A tryptophan in a loop, with a tyrosine beside it on the adjoining helix, was the most distinctive feature of the site studied on the target, a thioesterase family protein. A β-strand supplied most of the remaining surface, and the binder was an 80-residue minibinder. All structures and binding changes described here were computed, reflecting a model's assessment of each variant's interface rather than any measurement.

The target sequence was: MPLPFRVQQRVRWSDCDPLGIIWYGSYLKYFEAAEHDMMRASGLPFETLRLERGVQIPRKAFQVEFHSPAQMDELLDVECGVAKIGQTSLTFRFEAYRASDRAHRASATLTVVSVVKETMQKRPIPDWMREALHPFVIK

The starting binder sequence was: SKFTTKLTILFGPKGLDPRDPEDRKALLEAMREADKIADEFIEELEKSGSKVEVIEKKREFIKEKNGVRFKMTVIVRYER

Predicted complex (target, then binder):
């Protein structure tokens, strides 16, 4: 079952080695972009969190698994969702598939911690943030 | 404030035999790609103005049924 949020990403020559095979690190850039787009779709782009709400979400852990390489000009489905909303932490899940046949390219999980911007002390995930992210929680 | 971030990179869905020349080449490529990812990760943190300290950079071969998979763990500490 697909994750709640999806963007499509074309593999560009700048994402590839000289033979036109993706650098595995390029998947990480695609996942970062998908995270940013999902947060924007939730109404809480990172700039809003930081400047208007006084919340930052530094990264605690990032795990990635590379399954298979993609080639230049391949179209990917890059999927993102919220795997867990804890008291002070959030875990995001990511998947990358070849769009044409769902060949599995990469997967990742990212755990972040909610902190007060000024002090960087841990704080509970606010109710307004839980509500904004709820549509993207993995069922 | 100091933050610790753990990056874990795992290659391939199946084990590779390091005694087989093609599988050895694939394992070596995975190690090179992992080093590059780790270096870029650290460089991005430094560009944001943080002073970054590498606490651990560990390379492991994970035993599988038919060989090994490559895993890298990087732990960094940085200040904001």
């Amino acid at each position: 079952m697909p994750l709640p949020f999806r963007v499509q990403q074309r593999v560009r020559w700048s994402d590839c080695d000289p033979l036109g095979i993706i650098w595995y690190g390029s998947y990480l850039k695609y996942f970062e972009a998908a995270e940013h787009d999902m947060m924007r779709a939730s109404g809480l782009p990172f700039e809003t969190l930081r400047l208007e709400r006084g919340v930052q979400i530094p990264r605690k852990a990032f795990q990635v698994e590379f399954h298979s390489p993609a080639q230049m000009d391949e179209l990917l489905d890059v999927e993102c969702g919220v795997a867990k909303i804890g008291q002070t932490s959030l875990t995001f899940r990511f998947e990358a598939y070849r769009a044409s046949d769902r060949a599995h390219r990469a997967s990742a999980t990212l755990t972040v911690v909610s902190v007060v911007k000024e002090t960087m002390q841990k704080r509970p995930i606010p109710d307004w943030m839980r509500e904004a992210l709820h549509p993207f929680v993995i069922k | 404030s100091k933050f610790t971030t753990k990056l874990t990179i795992l290659f391939g869905p199946k084990g590779l035999d390091p005694r087989d020349p093609e599988d050895r080449k694939a394992l070596l490529e995975a190690m090179r790609e992992a080093d590059k990812i780790a270096d870029e990760f650290i460089e991005e943190l430094e560009k944001s103005g943080s002073k970054v300290e590498v606490i651990e950079k560990k390379r492991e071969f994970i035993k599988e049924k038919n060989g090994v998979r490559f895993k890298m763990t990087v732990i960094v500490r940085y200040e904001r």

In the starting model, the binder's first strand paired with the target strand from Lys60 to Phe66, through the backbones of binder Lys6, Thr8, Leu10 and the following loop residue Gly12. The binder's first helix lay against target Trp23, Tyr24, Gly25 and Leu28. Each trial was made on the current lead, initially this design.

The first trial combined L10Y and E33I, and the variant's predicted affinity for the target was maintained. On the binder's first strand, Tyr10 kept the backbone hydrogen bonds to target Val64 and Phe66 and rested against Gln63 as well as Glu65. On the helix, Ile33 still touched target Trp23 and Tyr24 but could not reproduce the glutamate's hydrogen bond to the Tyr24 backbone. A gain and a loss may have cancelled, and neither mutation was kept.

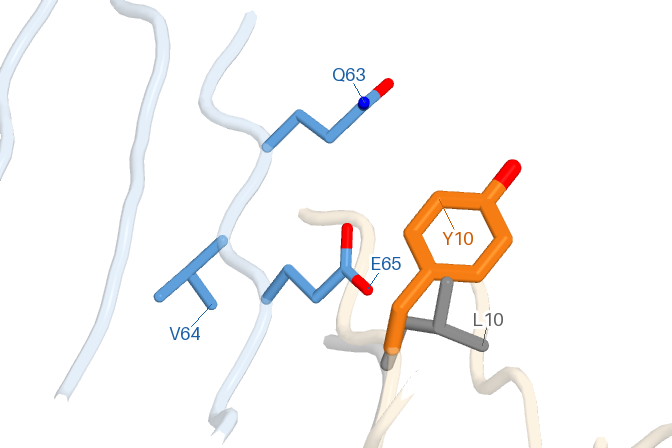
L10Y is shown with the old side chain in gray, the new one in orange, and target Gln63, Val64 and Glu65 in blue. The close-ups each come from a single predicted structure, whose polar contacts are dashed; some don't hold up in repeat predictions, and the text doesn't count them.

The variant carrying I9N and I37Y, set against the current lead, was predicted to be a far weaker binder. Ile9 on the binder strand had contacted target Val64 and Phe66, while Ile37 on the helix had met Gly25, Leu28 and Phe66. The variant could not be placed reliably on the target, so its contacts were unknown. A polar amide in this hydrophobic cluster, a ring too large for it, or both could have been responsible.

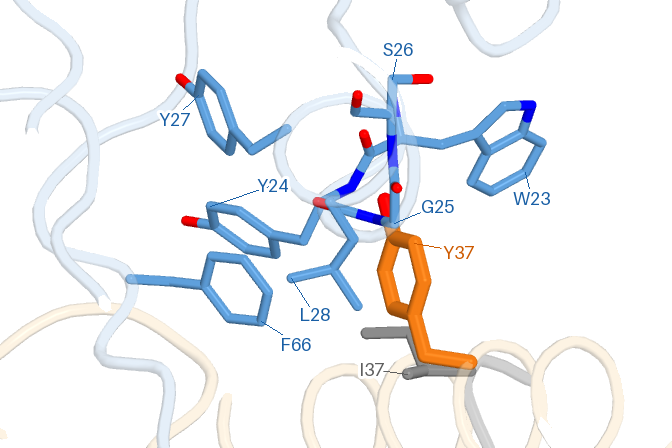
I37Y is shown with the variant laid onto the earlier design's pose, beside target Trp23 through Leu28 and Phe66.

With E33N and R69L, the modelled association with the target seemed to deteriorate. The shorter Asn33 still touched target Tyr24 but lost the hydrogen bond to its backbone and the contact with Trp23. On the binder's third strand, Leu69 gave up the arginine's salt bridge to target Glu65 and found no stable partner. Either loss could have mattered, and the trial did not separate them.

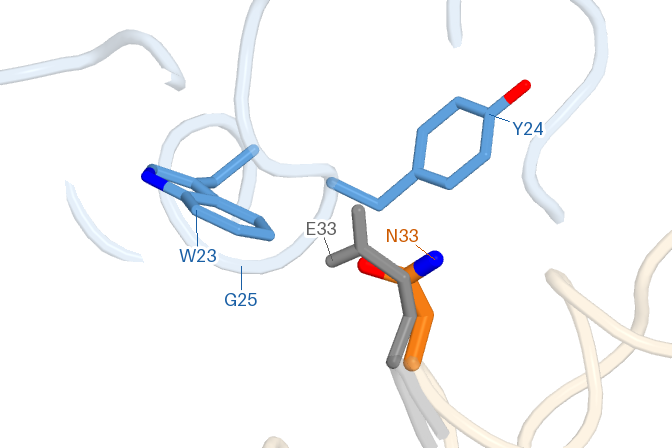
E33N is shown beside target Trp23, Tyr24 and Gly25.

The E33K variant's computed affinity for the target decreased. Where the glutamate had lain against target Trp23 and Tyr24 and bonded to the Tyr24 backbone, the lysine only grazed Tyr24. Binder Ile37 and Glu40 picked up contacts with Trp23, but these apparently did not compensate for a long, positively charged side chain that engaged the site poorly.

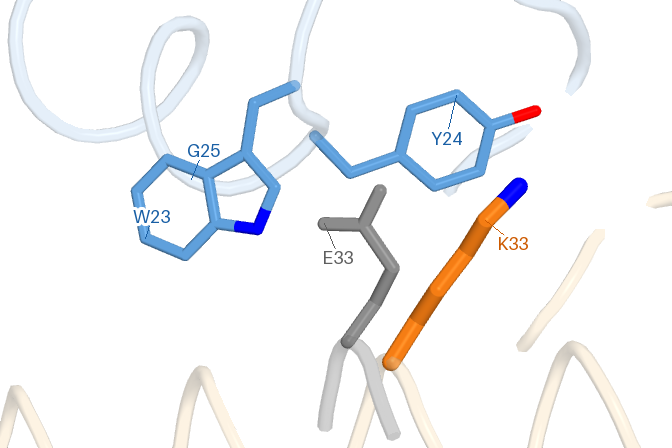
E33K is shown with target Trp23, Tyr24 and Gly25.

The E44M variant, compared with the current lead, was a weaker binder in the prediction. Glu44, further along the binder helix, had made no persistent contact, whereas the methionine reached target Leu28, Lys29 and Glu32. Meanwhile, binder Glu33 lost its hold on target Trp23 and the Tyr24 backbone, and binder Pro13 parted from target His67. The new packing may therefore have come at the expense of more useful interactions.

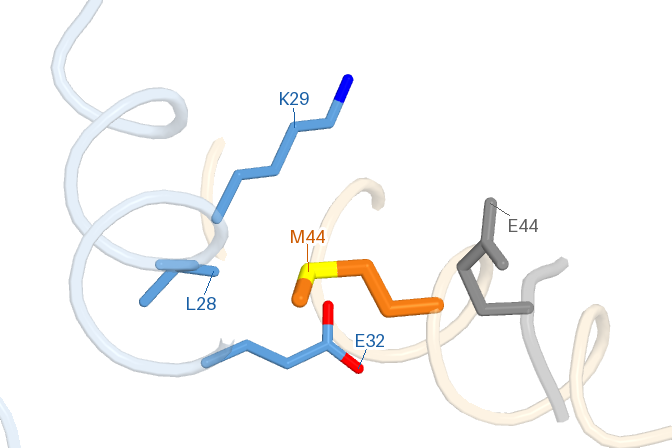
E44M is shown beside target Leu28, Lys29 and Glu32.

With E33Q, the predicted association seemed to improve, and this variant became the current lead. Gln33 retained the contact with target Tyr24 and the hydrogen bond to its backbone, although it no longer touched Trp23. Glutamine has the reach of glutamate without the charge, and it can donate as well as accept hydrogen bonds. That plausibly suited a position pressed against an aromatic ring and the target's main chain.

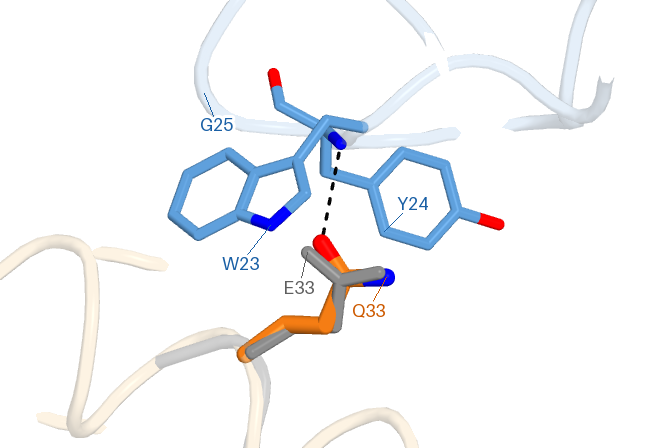
E33Q is shown next to target Trp23, Tyr24 and Gly25.

The next trial added K6S and L45N, and the computed affinity increased. Ser6 made the same backbone hydrogen bonds to target Lys60 and Phe62 as the lysine had, while helix position 45 had no lasting target contact before or after. Binder Phe3 and Thr5 actually lost their packing against target Pro58 and Arg59, respectively, so the contacts did not explain the gain. Removing a positive charge near target Lys60 may have helped, but neither mutation was tested alone. Both joined E33Q in the current lead.

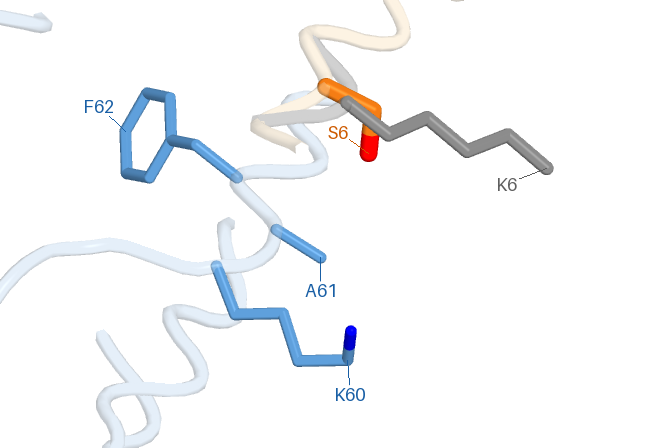
K6S is shown alongside target Lys60, Ala61 and Phe62.

The L7I variant, set against this new lead, was predicted to be an equivalent binder. Both leucine and isoleucine at this strand position leaned on target Phe62, suggesting that the ring accepted either branching pattern in a hydrophobic partner. Leu7 was retained.

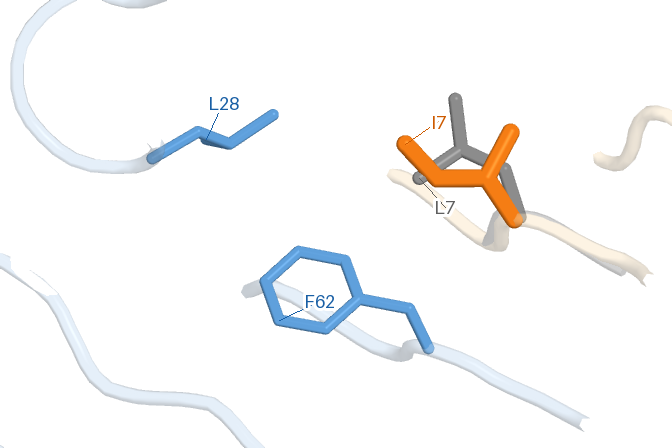
L7I is shown with target Leu28 and Phe62.

With F3G and L10R, the modelled association seemed to hold. Glycine removed the contact between the start of the binder strand and target Met120. Arg10 preserved the strand pairing and the contact with target Glu65 while adding a hydrogen bond to Gln63, and binder Thr4 and Thr5 formed hydrogen bonds to target Lys60. These polar additions may have offset the missing ring, or the ring may have contributed little. The lead was unchanged.

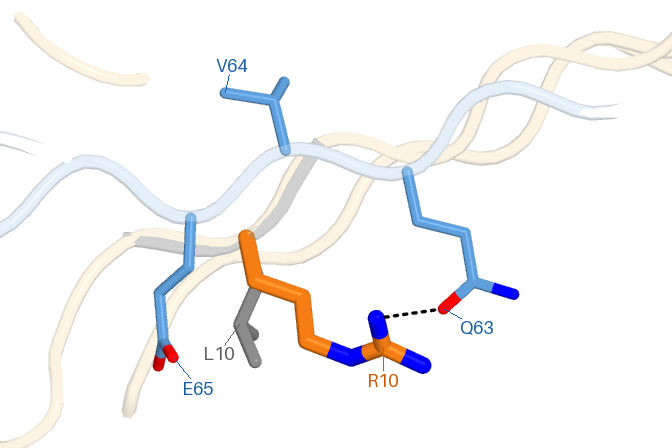
L10R is shown beside target Gln63, Val64 and Glu65.

The E40L variant's expected affinity was maintained. Glu40 on the binder helix had no regular partner on the target, and the leucine settled against Trp23. Although an aliphatic side chain is a reasonable match for an indole ring, the contact brought no evident benefit, and the mutation was not adopted.

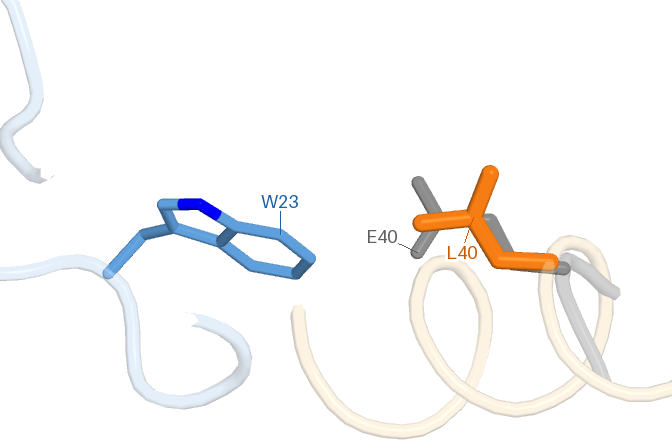
E40L is shown next to target Trp23.

The F3W variant was computed to bind about as well as the current lead. Phe3 had touched target Met120, whereas the larger tryptophan lay against Pro58, Val113 and Val115 and formed a hydrogen bond to the Arg59 backbone. Binder Thr4 and Thr5 also gained hydrogen bonds to target Lys60. The richer contacts gave no clue to the unchanged outcome, and Phe3 stayed.

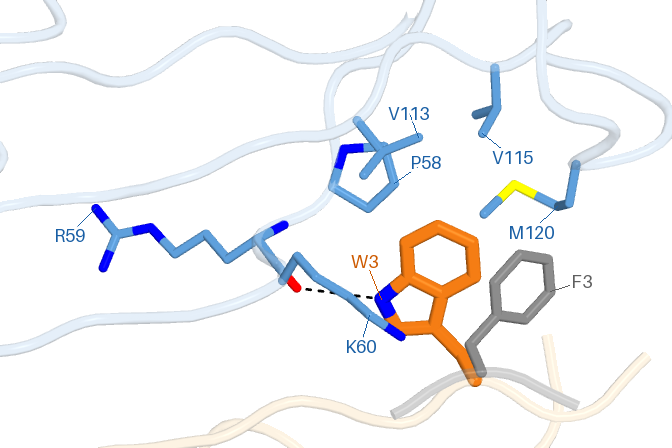
F3W is shown among target Pro58, Arg59, Lys60, Val113, Val115 and Met120.

With E44M, now made on the lead containing E33Q, K6S and L45N, the predicted association seemed to hold. This time the methionine, like the glutamate it replaced, made no sustained contact with the target, and the rest of the interface was undisturbed. Its earlier penalty thus appeared to depend on the surrounding sequence. It was again left out.

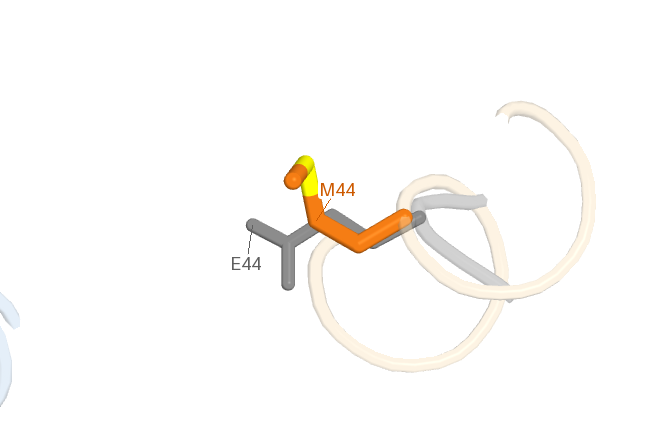
E44M is shown with no target residue close enough to be drawn.

When L7G and R69K were introduced together, the predicted affinity decreased sharply. Gly7 scarcely reached target Phe62, against which the leucine had rested, while Lys69 preserved the salt bridge to target Glu65. The glycine was the likelier cause, since it both removes hydrophobic surface and tends to destabilize a β-strand, but no variant isolated it.

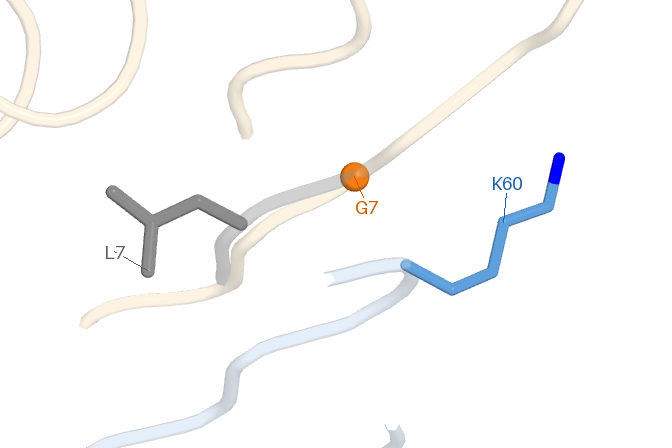
L7G is shown near target Lys60, with the old binder laid onto the new pose.

The L10I variant, set against the current lead, was an equivalent binder in the model. Isoleucine kept the backbone bonds to target Val64 and Phe66 and the contact with Glu65, and it also touched Gln63. A β-branched residue generally suits a strand, but here it offered no apparent advantage, and Leu10 remained.

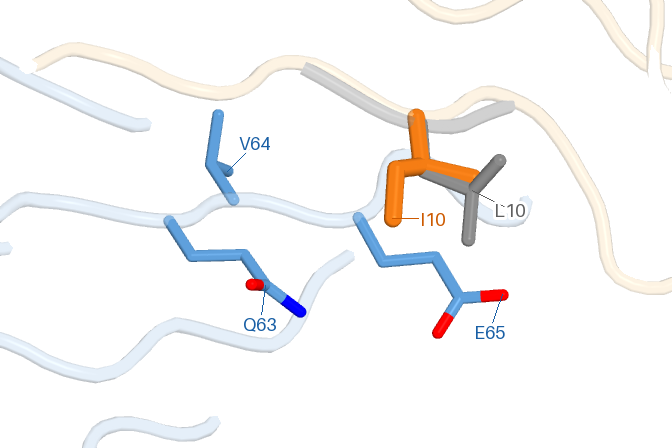
L10I is shown alongside target Gln63, Val64 and Glu65.

With L10E, the computed association seemed to deteriorate. The backbone bonds to target Val64 and Phe66 survived, but the side chain lying against target Glu65 now carried the same negative charge. Repulsion was the probable explanation, consistent with the tolerance of variants bearing tyrosine, arginine or isoleucine here.

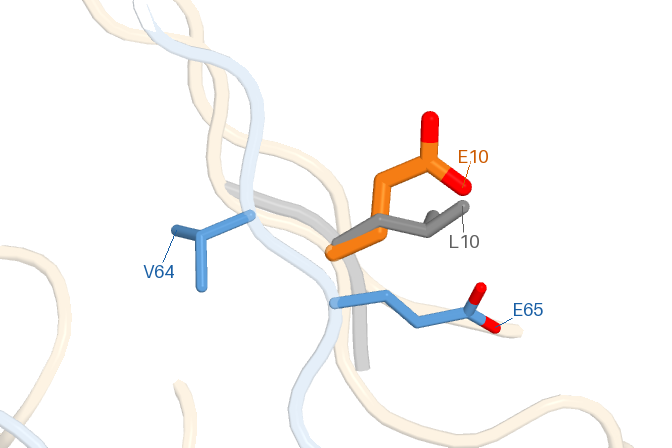
L10E is shown next to target Val64 and Glu65.

The R80L variant's predicted affinity was maintained. At the end of the binder's third strand, leucine contacted target Met120 just as arginine had. The interaction presumably relied on the aliphatic part of the side chain more than on its charge, and the mutation was not carried forward.

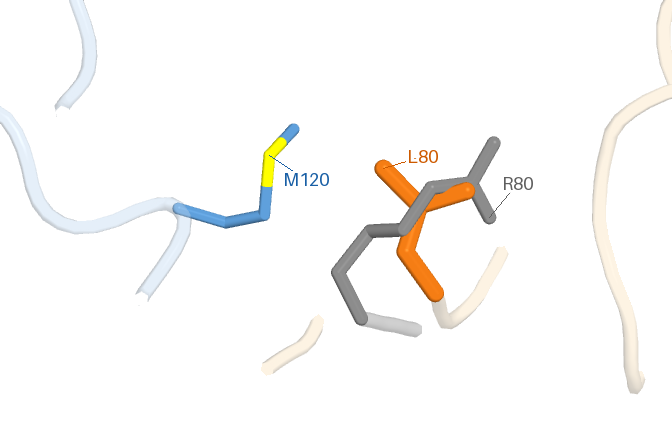
R80L is shown beside target Met120.

The variant combining F3W with the reversion Q33E was predicted to be equivalent to the current lead. Binder Trp3 kept the phenylalanine's contact with target Met120, added Pro58, Lys60, Val113 and Val115, and bonded to the Arg59 backbone. Binder Glu33 regained target Trp23 while keeping the interactions with Tyr24. Since glutamine had earlier outperformed glutamate, either the tryptophan compensated or the glutamine mattered less in this background. Neither mutation was kept.

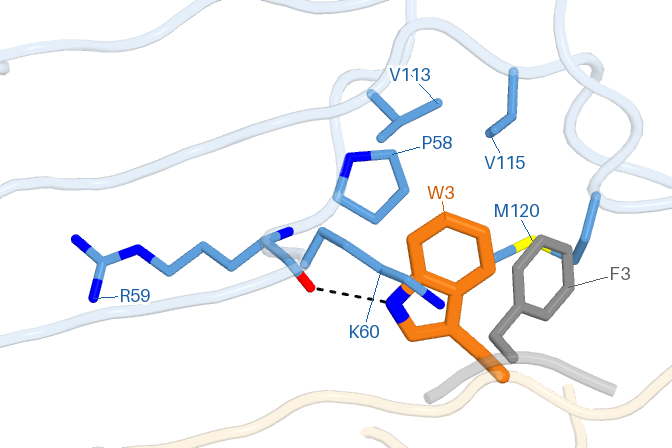
F3W is shown with target Pro58, Arg59, Lys60, Val113, Val115 and Met120.

The best design overall carried K6S, E33Q and L45N. It was predicted to bind better than the starting design, and its interface was modelled with confidence.

Its sequence was: SKFTTSLTILFGPKGLDPRDPEDRKALLEAMRQADKIADEFIEENEKSGSKVEVIEKKREFIKEKNGVRFKMTVIVRYER

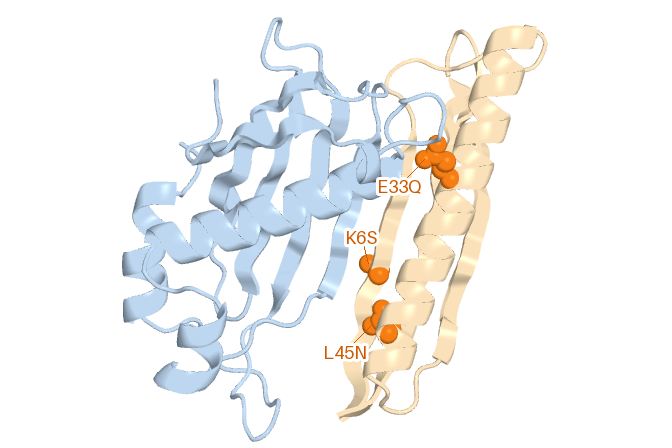
The whole final complex is shown with the target in pale blue, the binder in pale orange, and the side chains that differ from the start as orange spheres.

Taken together, the predictions favored a binder that paired its backbone, at positions 6, 8, 10 and 12, with the target strand from Lys60 to Phe66. Hydrophobic side chains supported that pairing, with binder Leu7 or Ile7 against target Phe62, and binder Ile9, Phe11 and Ile37 around target Phe66. At binder position 33 they favored glutamine, neutral and long enough to bond to the backbone of target Tyr24. Serine at 6 and asparagine at 45 were favored as a pair, and the best design kept a positive residue at 69 opposite target Glu65. Binder positions 3, 40 and 80 were permissive, and extra contacts at 3 or 40 brought no clear gain.

The predictions disfavored a negative charge at binder position 10, lysine at 33 and, in the starting background, methionine at 44, as well as the joint loss of the hydrogen bond at 33 and the salt bridge at 69. The largest predicted losses came in paired mutations that disturbed the aliphatic residues at 7, or at 9 and 37, which made these the side chains most worth preserving.